Q: The target is a YlxQ family RNA-binding protein from Bacillales.

Target sequence: MKVGREKWISLLGLAARARELVSGEELVINDIRRKNVYLVLISADASAATAKKIQDKCQHYDIPYKVGADRFVLGSAIGKAERVVIGVKSKGFAGKISDLMDQ

Starting nanobody, numbered sequentially along the chain: QVQLVESGGGLVQAGGSLRLSCAASGFTDGILIRYWYRQAPGKEREWVAAIRVSDSAKRYADSVKGRFTISRDNAKNTVYLQMNSLKPEDTAVYYCNVFRLPGEDDYEFYWGQGTQVTVSA

The two are predicted to dock like this:
């Protein structure tokens, strides 16, 4: 019997309820350009085209990104059906989520 | 005590079919998504199929799309993976997995022990 806890997913849900997230490719790109996000999450099942597009934008505007979970998990955590791209608008949440994902 | 029990693995010729089962017991609530994963020798574990409990929405890895079908029997709390047109590349240990929210913001993955599928040329 094996249980894995994903604390960063739980923290992402808290950030959603605090209204500290933006989600969806176009909205996230807009906030990357404005430097209104401090971390971008990309689902592991994102298409190669979508992943490259978001990663290139993050690199251009010096915004860190992480790849993890899948679109069902990301959607579930933030109260949506599916989500491939999420931007974190809070430095505090962004730092904590990033640290938990690196563990 | 929660348990996931996979069954239905075995040896099969290329082009053949197998049906895997994953019975879940001891889970009273909070199951959000049921998964199948697989791990071939020397490779990382990879996602194969998912079914979302709330609406039965299904997703498949590109490598199995059109050949594998995930389904669910709610009365038995069991998910199935129907594997058709099997290829040697499908040889792996297949794991079922539960993604659940047993309490508020307490997300968990629970893994089964796995069942071996071997597809001979």
């Amino acid at each position: 019997m094996k249980v894995g806890r994903e604390k960063w997913i739980s923290l992402l849900g808290l950030a959603a309820r605090a209204r500290e997230l933006v989600s969806g490719e176009e909205l996230v790109i807009n906030d990357i350009r404005r430097k209104n996000v401090y971390l971008v999450l990309i689902s592991a099942d994102a298409s190669a085209a979508t992943a490259k597009k978001i990663q290139d934008k993050c690199q251009h505007y010096d915004i860190p990104y992480k790849v993890g979970a899948d679109r069902f998990v990301l959607g579930s955590a933030i109260g949506k059906a599916e989500r491939v791209v999420i931007g974190v608008k809070s430095k505090g949440f962004a730092g904590k989520i990033s640290d938990l994902m690196d563990q | 005590q929660v348990q996931l029990v996979e069954s239905g693995g075995g040896l099969v010729q290329a082009g053949g079919s197998l049906r895997l089962s994953c019975a879940a017991s001891g889970f009273t609530d909070g199951i959000l998504i049921r998964y199948w994963y697989r791990q071939a020798p020397g490779k990382e574990r990879e996602w194969v199929a998912a079914i979302r409990v709330s609406d039965s929405a299904k997703r498949y890895a590109d490598s199995v799309k059109g050949r594998f079908t995930i389904s669910r029997d709610n009365a038995k709390n069991t998910v199935y993976l129907q594997m058709n047109s099997l290829k040697p590349e499908d040889t792996a240990v297949y794991y079922c997995n539960v993604f659940r929210l047993p309490g508020e913001d307490d997300y968990e993955f629970y893994w089964g022990q796995g069942t071996q599928v071997t597809v001979s040329a």

A: The structures and binding effects discussed here are computed predictions, not laboratory measurements.

Q: What does the first trial, Tyr35Phe in the binder's CDR1, do?

A: Predicted binding is reduced. Tyr35 rests against target Asp70 and hydrogen-bonds to it, while the variant has no reliable modelled pose. Phenylalanine lacks only the hydroxyl, so that bond probably matters. The starting design remains the reference, the best so far, on which each trial builds.

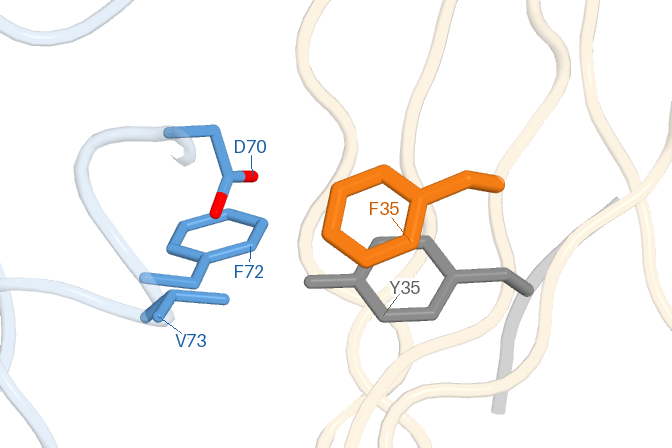
Tyr35Phe near target Asp70, Phe72 and Val73, with the old side chain gray, the new one orange and target residues blue. These views use one predicted model apiece and draw its polar contacts as dashes; some don't hold up in repeat predictions, and the text doesn't count them.

Q: What about Ile33Lys in CDR1 with Asp105Arg in CDR3?

A: Predicted binding is much weaker. Ile33 touches target Phe72 and Val73, and Asp105 forms a salt bridge with target Arg17. The variant cannot be placed with confidence. A charge on the hydrophobic patch or repulsion from Arg17 could each be responsible.

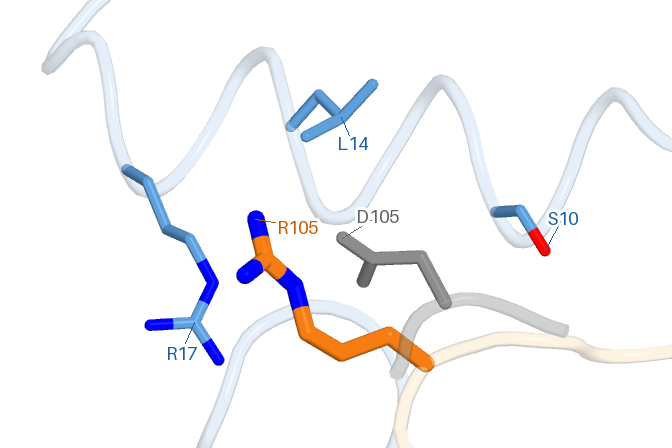
Asp105Arg beside target Ser10, Leu14 and Arg17.

Q: And Asp106Tyr in CDR3?

A: Predicted binding is essentially unchanged, so the reference stays. A salt bridge to target Arg5 gives way to tyrosine packing against the same residue, perhaps an even exchange.

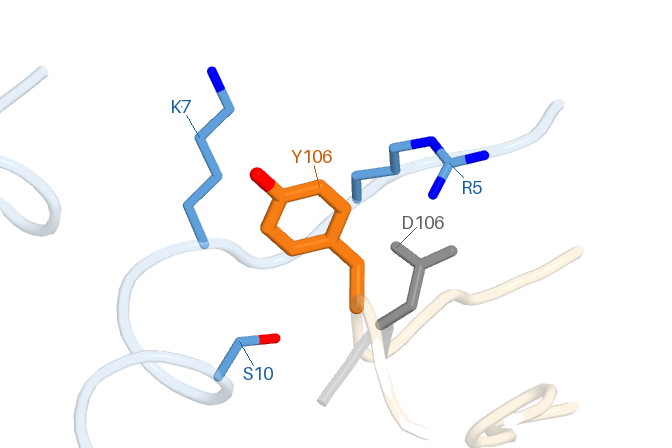
Asp106Tyr with target Arg5, Lys7 and Ser10.

Q: How do Asp105Phe and Tyr107Phe fare together in CDR3?

A: They are predicted to improve binding, and both enter the reference. Position 105 loses its salt bridge but keeps its backbone hydrogen bond to target Ser10, and now lies against target Gly13, Leu14 and Arg17. Phe107 retains the contacts with target Ile9, Ser10 and Ala77 and adds Ser76. Broader nonpolar packing on these helices may explain the gain, though neither replacement can be credited alone.

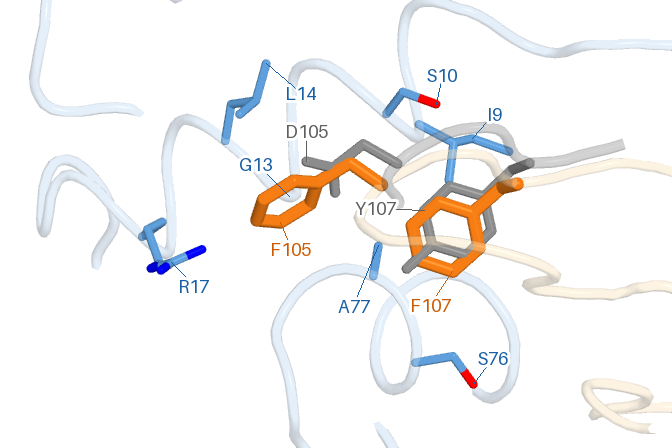
Asp105Phe and Tyr107Phe among target Ile9, Ser10, Gly13, Leu14, Arg17, Ser76 and Ala77.

Q: What happens with Phe99Ile, also in CDR3?

A: Predicted binding is greatly reduced. Phe99 contacts target Ile9 and Val73, and with isoleucine no dependable pose emerges. The smaller, branched side chain probably cannot span those helical residues as the ring does.

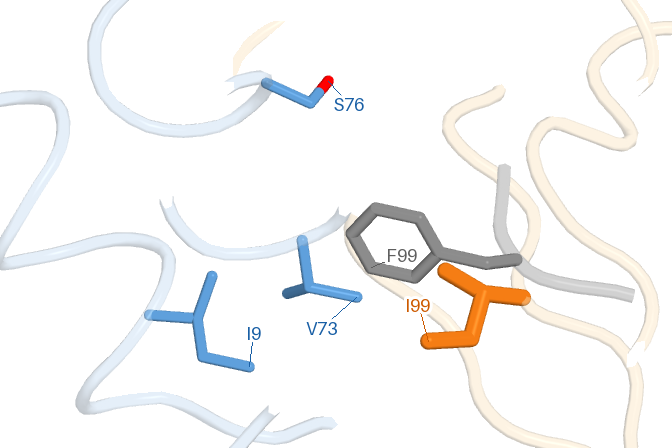
Phe99Ile near target Ile9, Val73 and Ser76.

Q: What does Phe105Asn do?

A: It leaves predicted binding about the same, and Phe105 stays. Asparagine keeps the backbone bond to target Ser10 and the contact with Leu14, but gives up Gly13 and Arg17. A ring thus seems unnecessary here, which cautions against attributing the earlier gain to its packing.

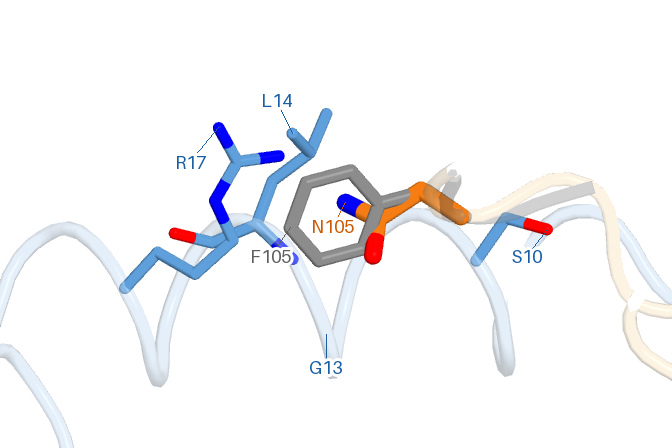
Phe105Asn with target Ser10, Gly13, Leu14 and Arg17.

Q: How about Leu32Glu in CDR1 plus Lys58Phe in CDR2?

A: The pair is predicted to impair binding severely. Leu32 grazes target Ser76, whereas glutamate finds no lasting contact, and position 58 only brushes target Phe72 either way. Elsewhere, binder Trp47 gains a contact with target Asp45, but binder Val2 leaves target Met1, Phe107 leaves Ser76, and Glu108 loses its salt bridge to Arg5. This suggests a wider shift of the interface, which either replacement could cause.

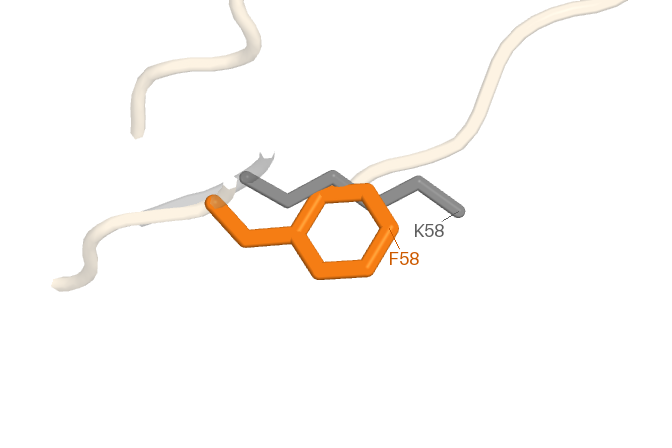
Lys58Phe, with no target residue close enough to draw.

Q: And Leu32Tyr by itself?

A: Predicted binding is far weaker, and the binder's placement becomes uncertain. Leucine's marginal contact with target Ser76 does not explain this. It may instead support the shape of CDR1, which would also fit the trial containing Glu32.

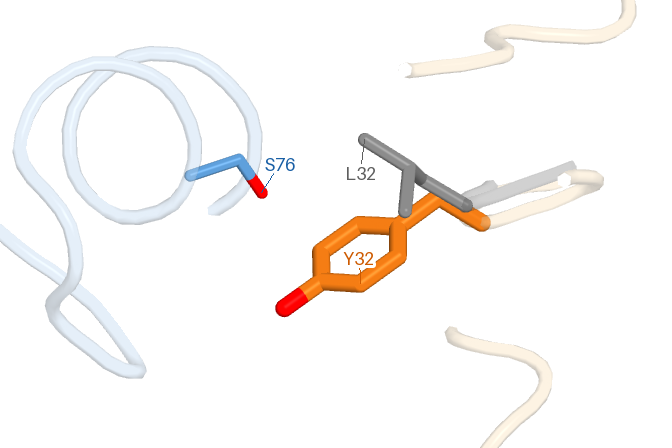
Leu32Tyr near target Ser76.

Q: What comes of Arg52Tyr in CDR2 with Phe99Val?

A: Predicted binding is sharply reduced. Arg52 lies against target Phe72, hydrogen-bonds to the Ala81 backbone and forms a salt bridge with Glu82, while Phe99 meets target Ile9 and Val73. The new contacts cannot be trusted. Tyrosine cannot supply the charge, but given Phe99Ile, valine alone might account for the loss.

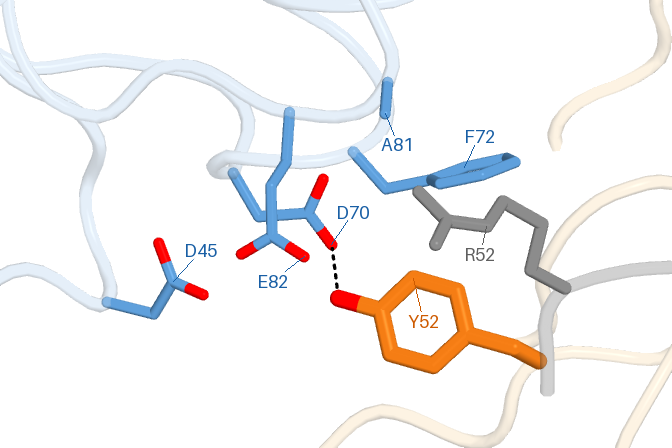
Arg52Tyr among target Asp45, Asp70, Phe72, Ala81 and Glu82.

Q: What is the effect of Glu104Ala in CDR3?

A: Predicted binding is practically unchanged, and the reference keeps Glu104. Its salt bridge to target Arg17 disappears, and alanine makes no stable contact. The bridge apparently adds little, as is common when water competes for charged groups.

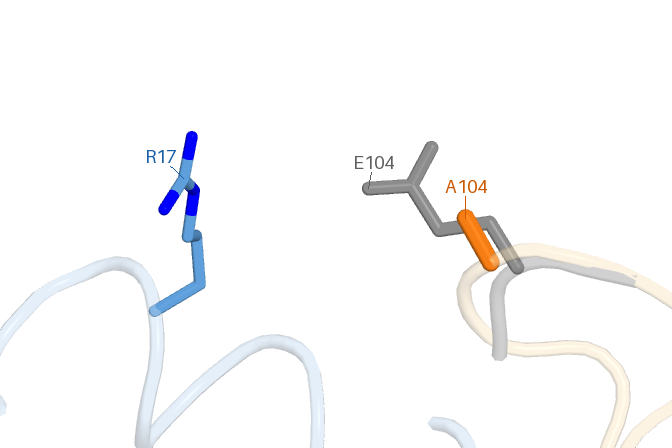
Glu104Ala beside target Arg17.

Q: And Arg52Asn with Arg59Tyr, both in CDR2?

A: These are predicted to impair binding greatly. Besides Arg52's links to target Phe72, Ala81 and Glu82, the reference has Arg59 forming a salt bridge with target Asp45 and touching Phe72 and the like-charged Arg71. The variant has no convincing pose. Losing the partners of the target's acidic residues is a plausible cause, but the effects cannot be separated.

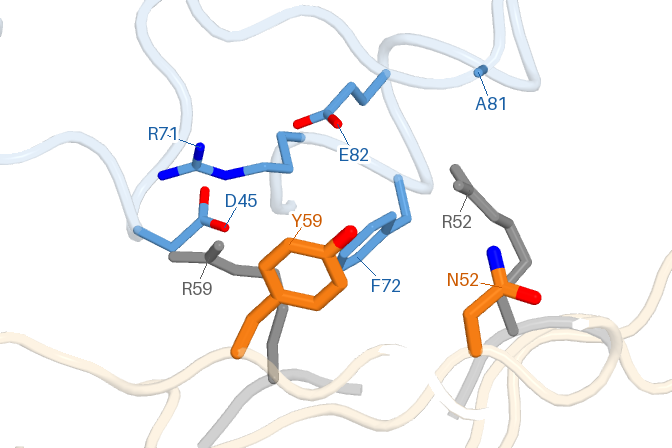
Arg52Asn and Arg59Tyr near target Asp45, Arg71, Phe72, Ala81 and Glu82.

Q: How does Ile33Val compare with the reference?

A: Predicted binding is weaker. Isoleucine reaches target Phe72 and Val73, while valine, a carbon shorter, reaches only Phe72. Along with the trial containing Lys33, this suggests a need for both nonpolar character and length.

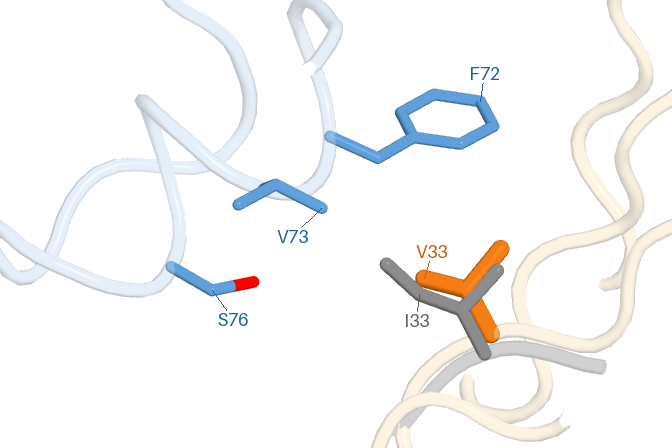
Ile33Val with target Phe72, Val73 and Ser76.

Q: What about Lys58Leu with Phe99Met?

A: Predicted binding is much reduced. Position 58 still only skims target Phe72, and Met99 keeps target Val73 but loses Ile9. Binder Trp47 also picks up target Asp45, and binder Val2 parts from target Met1. The lost Ile9 contact fits a need for phenylalanine's shape, although Leu58 may contribute.

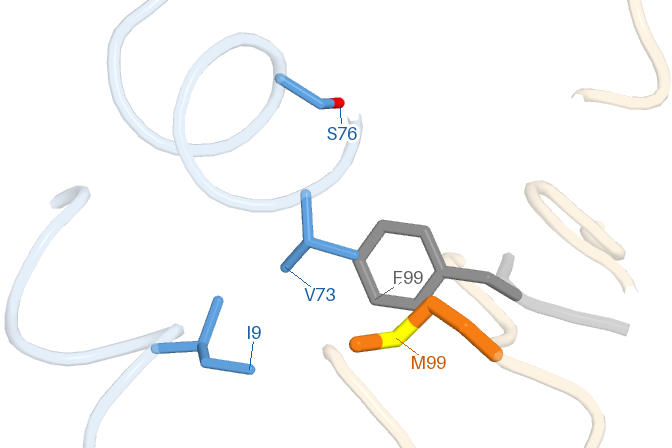
Phe99Met near target Ile9, Val73 and Ser76.

Q: And Phe99Asp?

A: It is predicted to impair binding heavily. The ring contacting target Ile9 and Val73 is gone, and no clear pose remains. A short, charged side chain probably suits these nonpolar neighbours poorly.

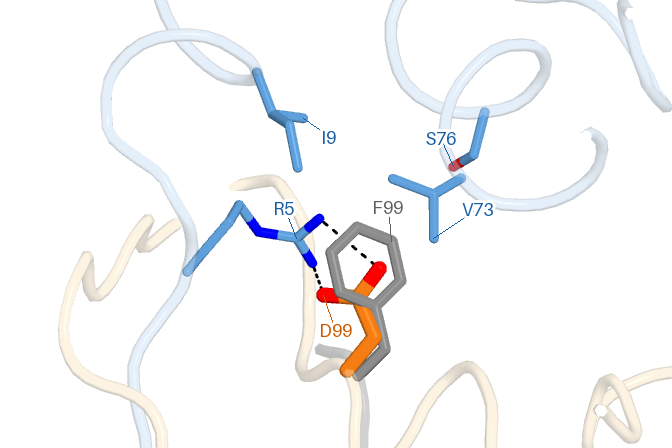
Phe99Asp with target Arg5, Ile9, Val73 and Ser76.

Q: What does Glu108Arg in CDR3 do?

A: Predicted binding is improved, and Arg108 joins the reference. Glutamate forms a salt bridge with target Arg5, whereas arginine packs against it, bringing like charges close. Arginines can stack, and nearby binder Asp106 may offset the charge, but the contacts do not clearly explain the gain.

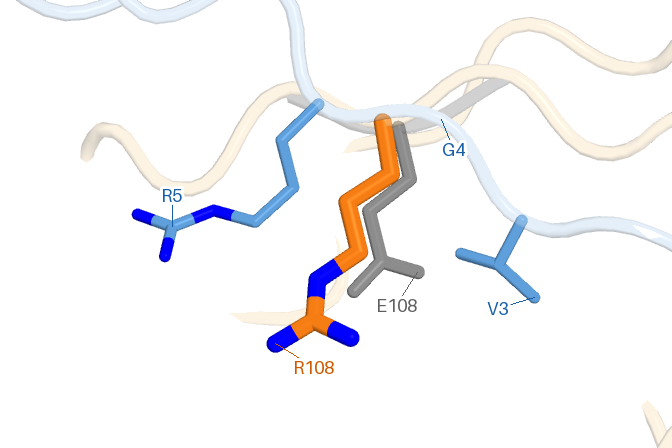
Glu108Arg beside target Val3, Gly4 and Arg5.

Q: How does Gly103Ala in CDR3 fare?

A: Predicted binding is about level, so Gly103 stays. Neither residue touches the target consistently, and the loop seems to tolerate the added methyl group.

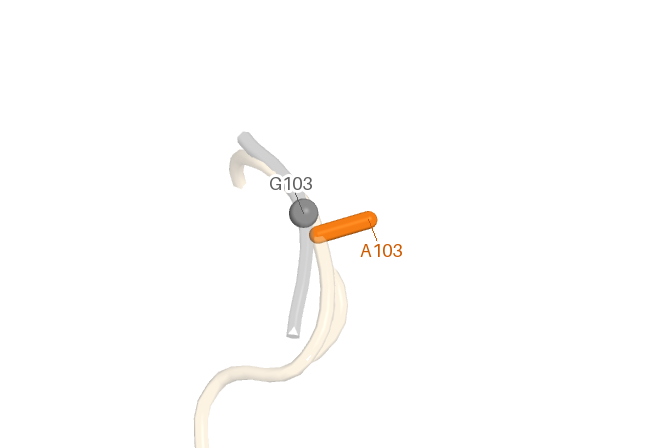
Gly103Ala, with no target residue near enough to show.

Q: And Pro102Leu in the same loop?

A: Predicted binding is stronger, making this the new reference. Neither proline nor leucine has a persistent target contact, so direct interactions offer no explanation. A change in the loop's shape or flexibility is one possibility.

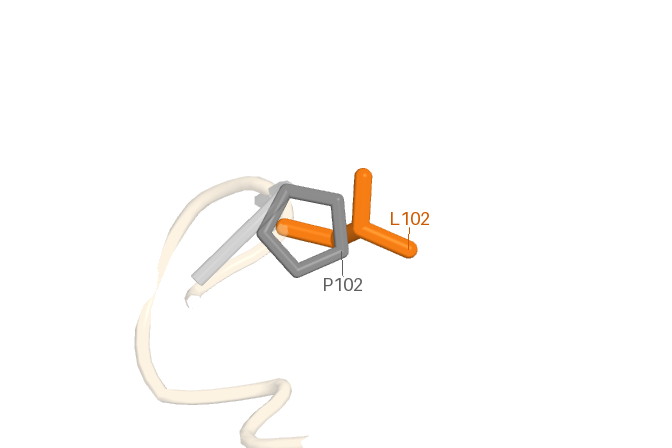
Pro102Leu, with no target residue within drawing range.

Q: Which design is best overall?

A: The one carrying Pro102Leu, Asp105Phe, Tyr107Phe and Glu108Arg. Its predicted binding is far stronger than the starting design's, and its interface is modelled with confidence.

Final sequence: QVQLVESGGGLVQAGGSLRLSCAASGFTDGILIRYWYRQAPGKEREWVAAIRVSDSAKRYADSVKGRFTISRDNAKNTVYLQMNSLKPEDTAVYYCNVFRLLGEFDFRFYWGQGTQVTVSA

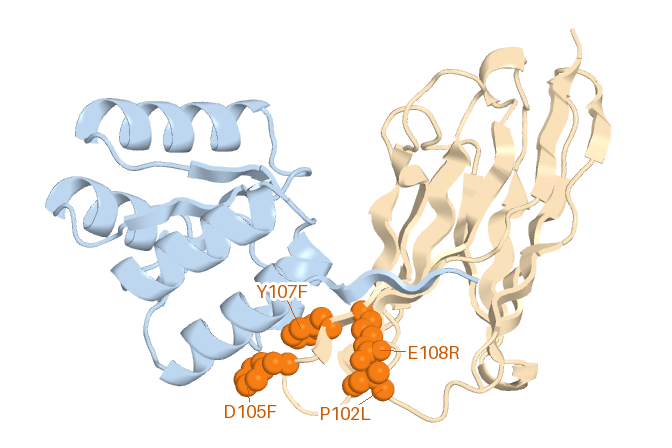
The whole final complex, with the target pale blue, the binder pale orange and side chains that differ from the start as orange spheres.

Q: What does this target want from a binder?

A: The predictions favor well-fitted hydrophobic side chains on its helices: binder Ile33 on target Phe72 and Val73, Phe99 across Ile9 and Val73, and Phe107 against Ile9, Ser10, Ser76 and Ala77. Around these, they favor Tyr35's hydroxyl for target Asp70 and keeping Arg52 and Arg59 near target Ala81 and Asp45, although neither arginine is tested alone. Binder Phe109 and Trp111 make backbone hydrogen bonds to the target strand at Gly4 and Lys2, a pairing no trial probes.

Leucine is favored at binder position 102 and arginine at 108, possibly indirectly, since neither holds a steady contact in the final model. Positions 103 to 106 each tolerate a replacement, and the individual CDR3 salt bridges appear dispensable. The predictions argue against nonaromatic residues at 99, shortening Ile33, removing Tyr35's hydroxyl and replacing Leu32 despite its slight contact. Less certainly, because the evidence comes from paired replacements, they also disfavor a charge at 33 and hydrophobic substitutes for Lys58.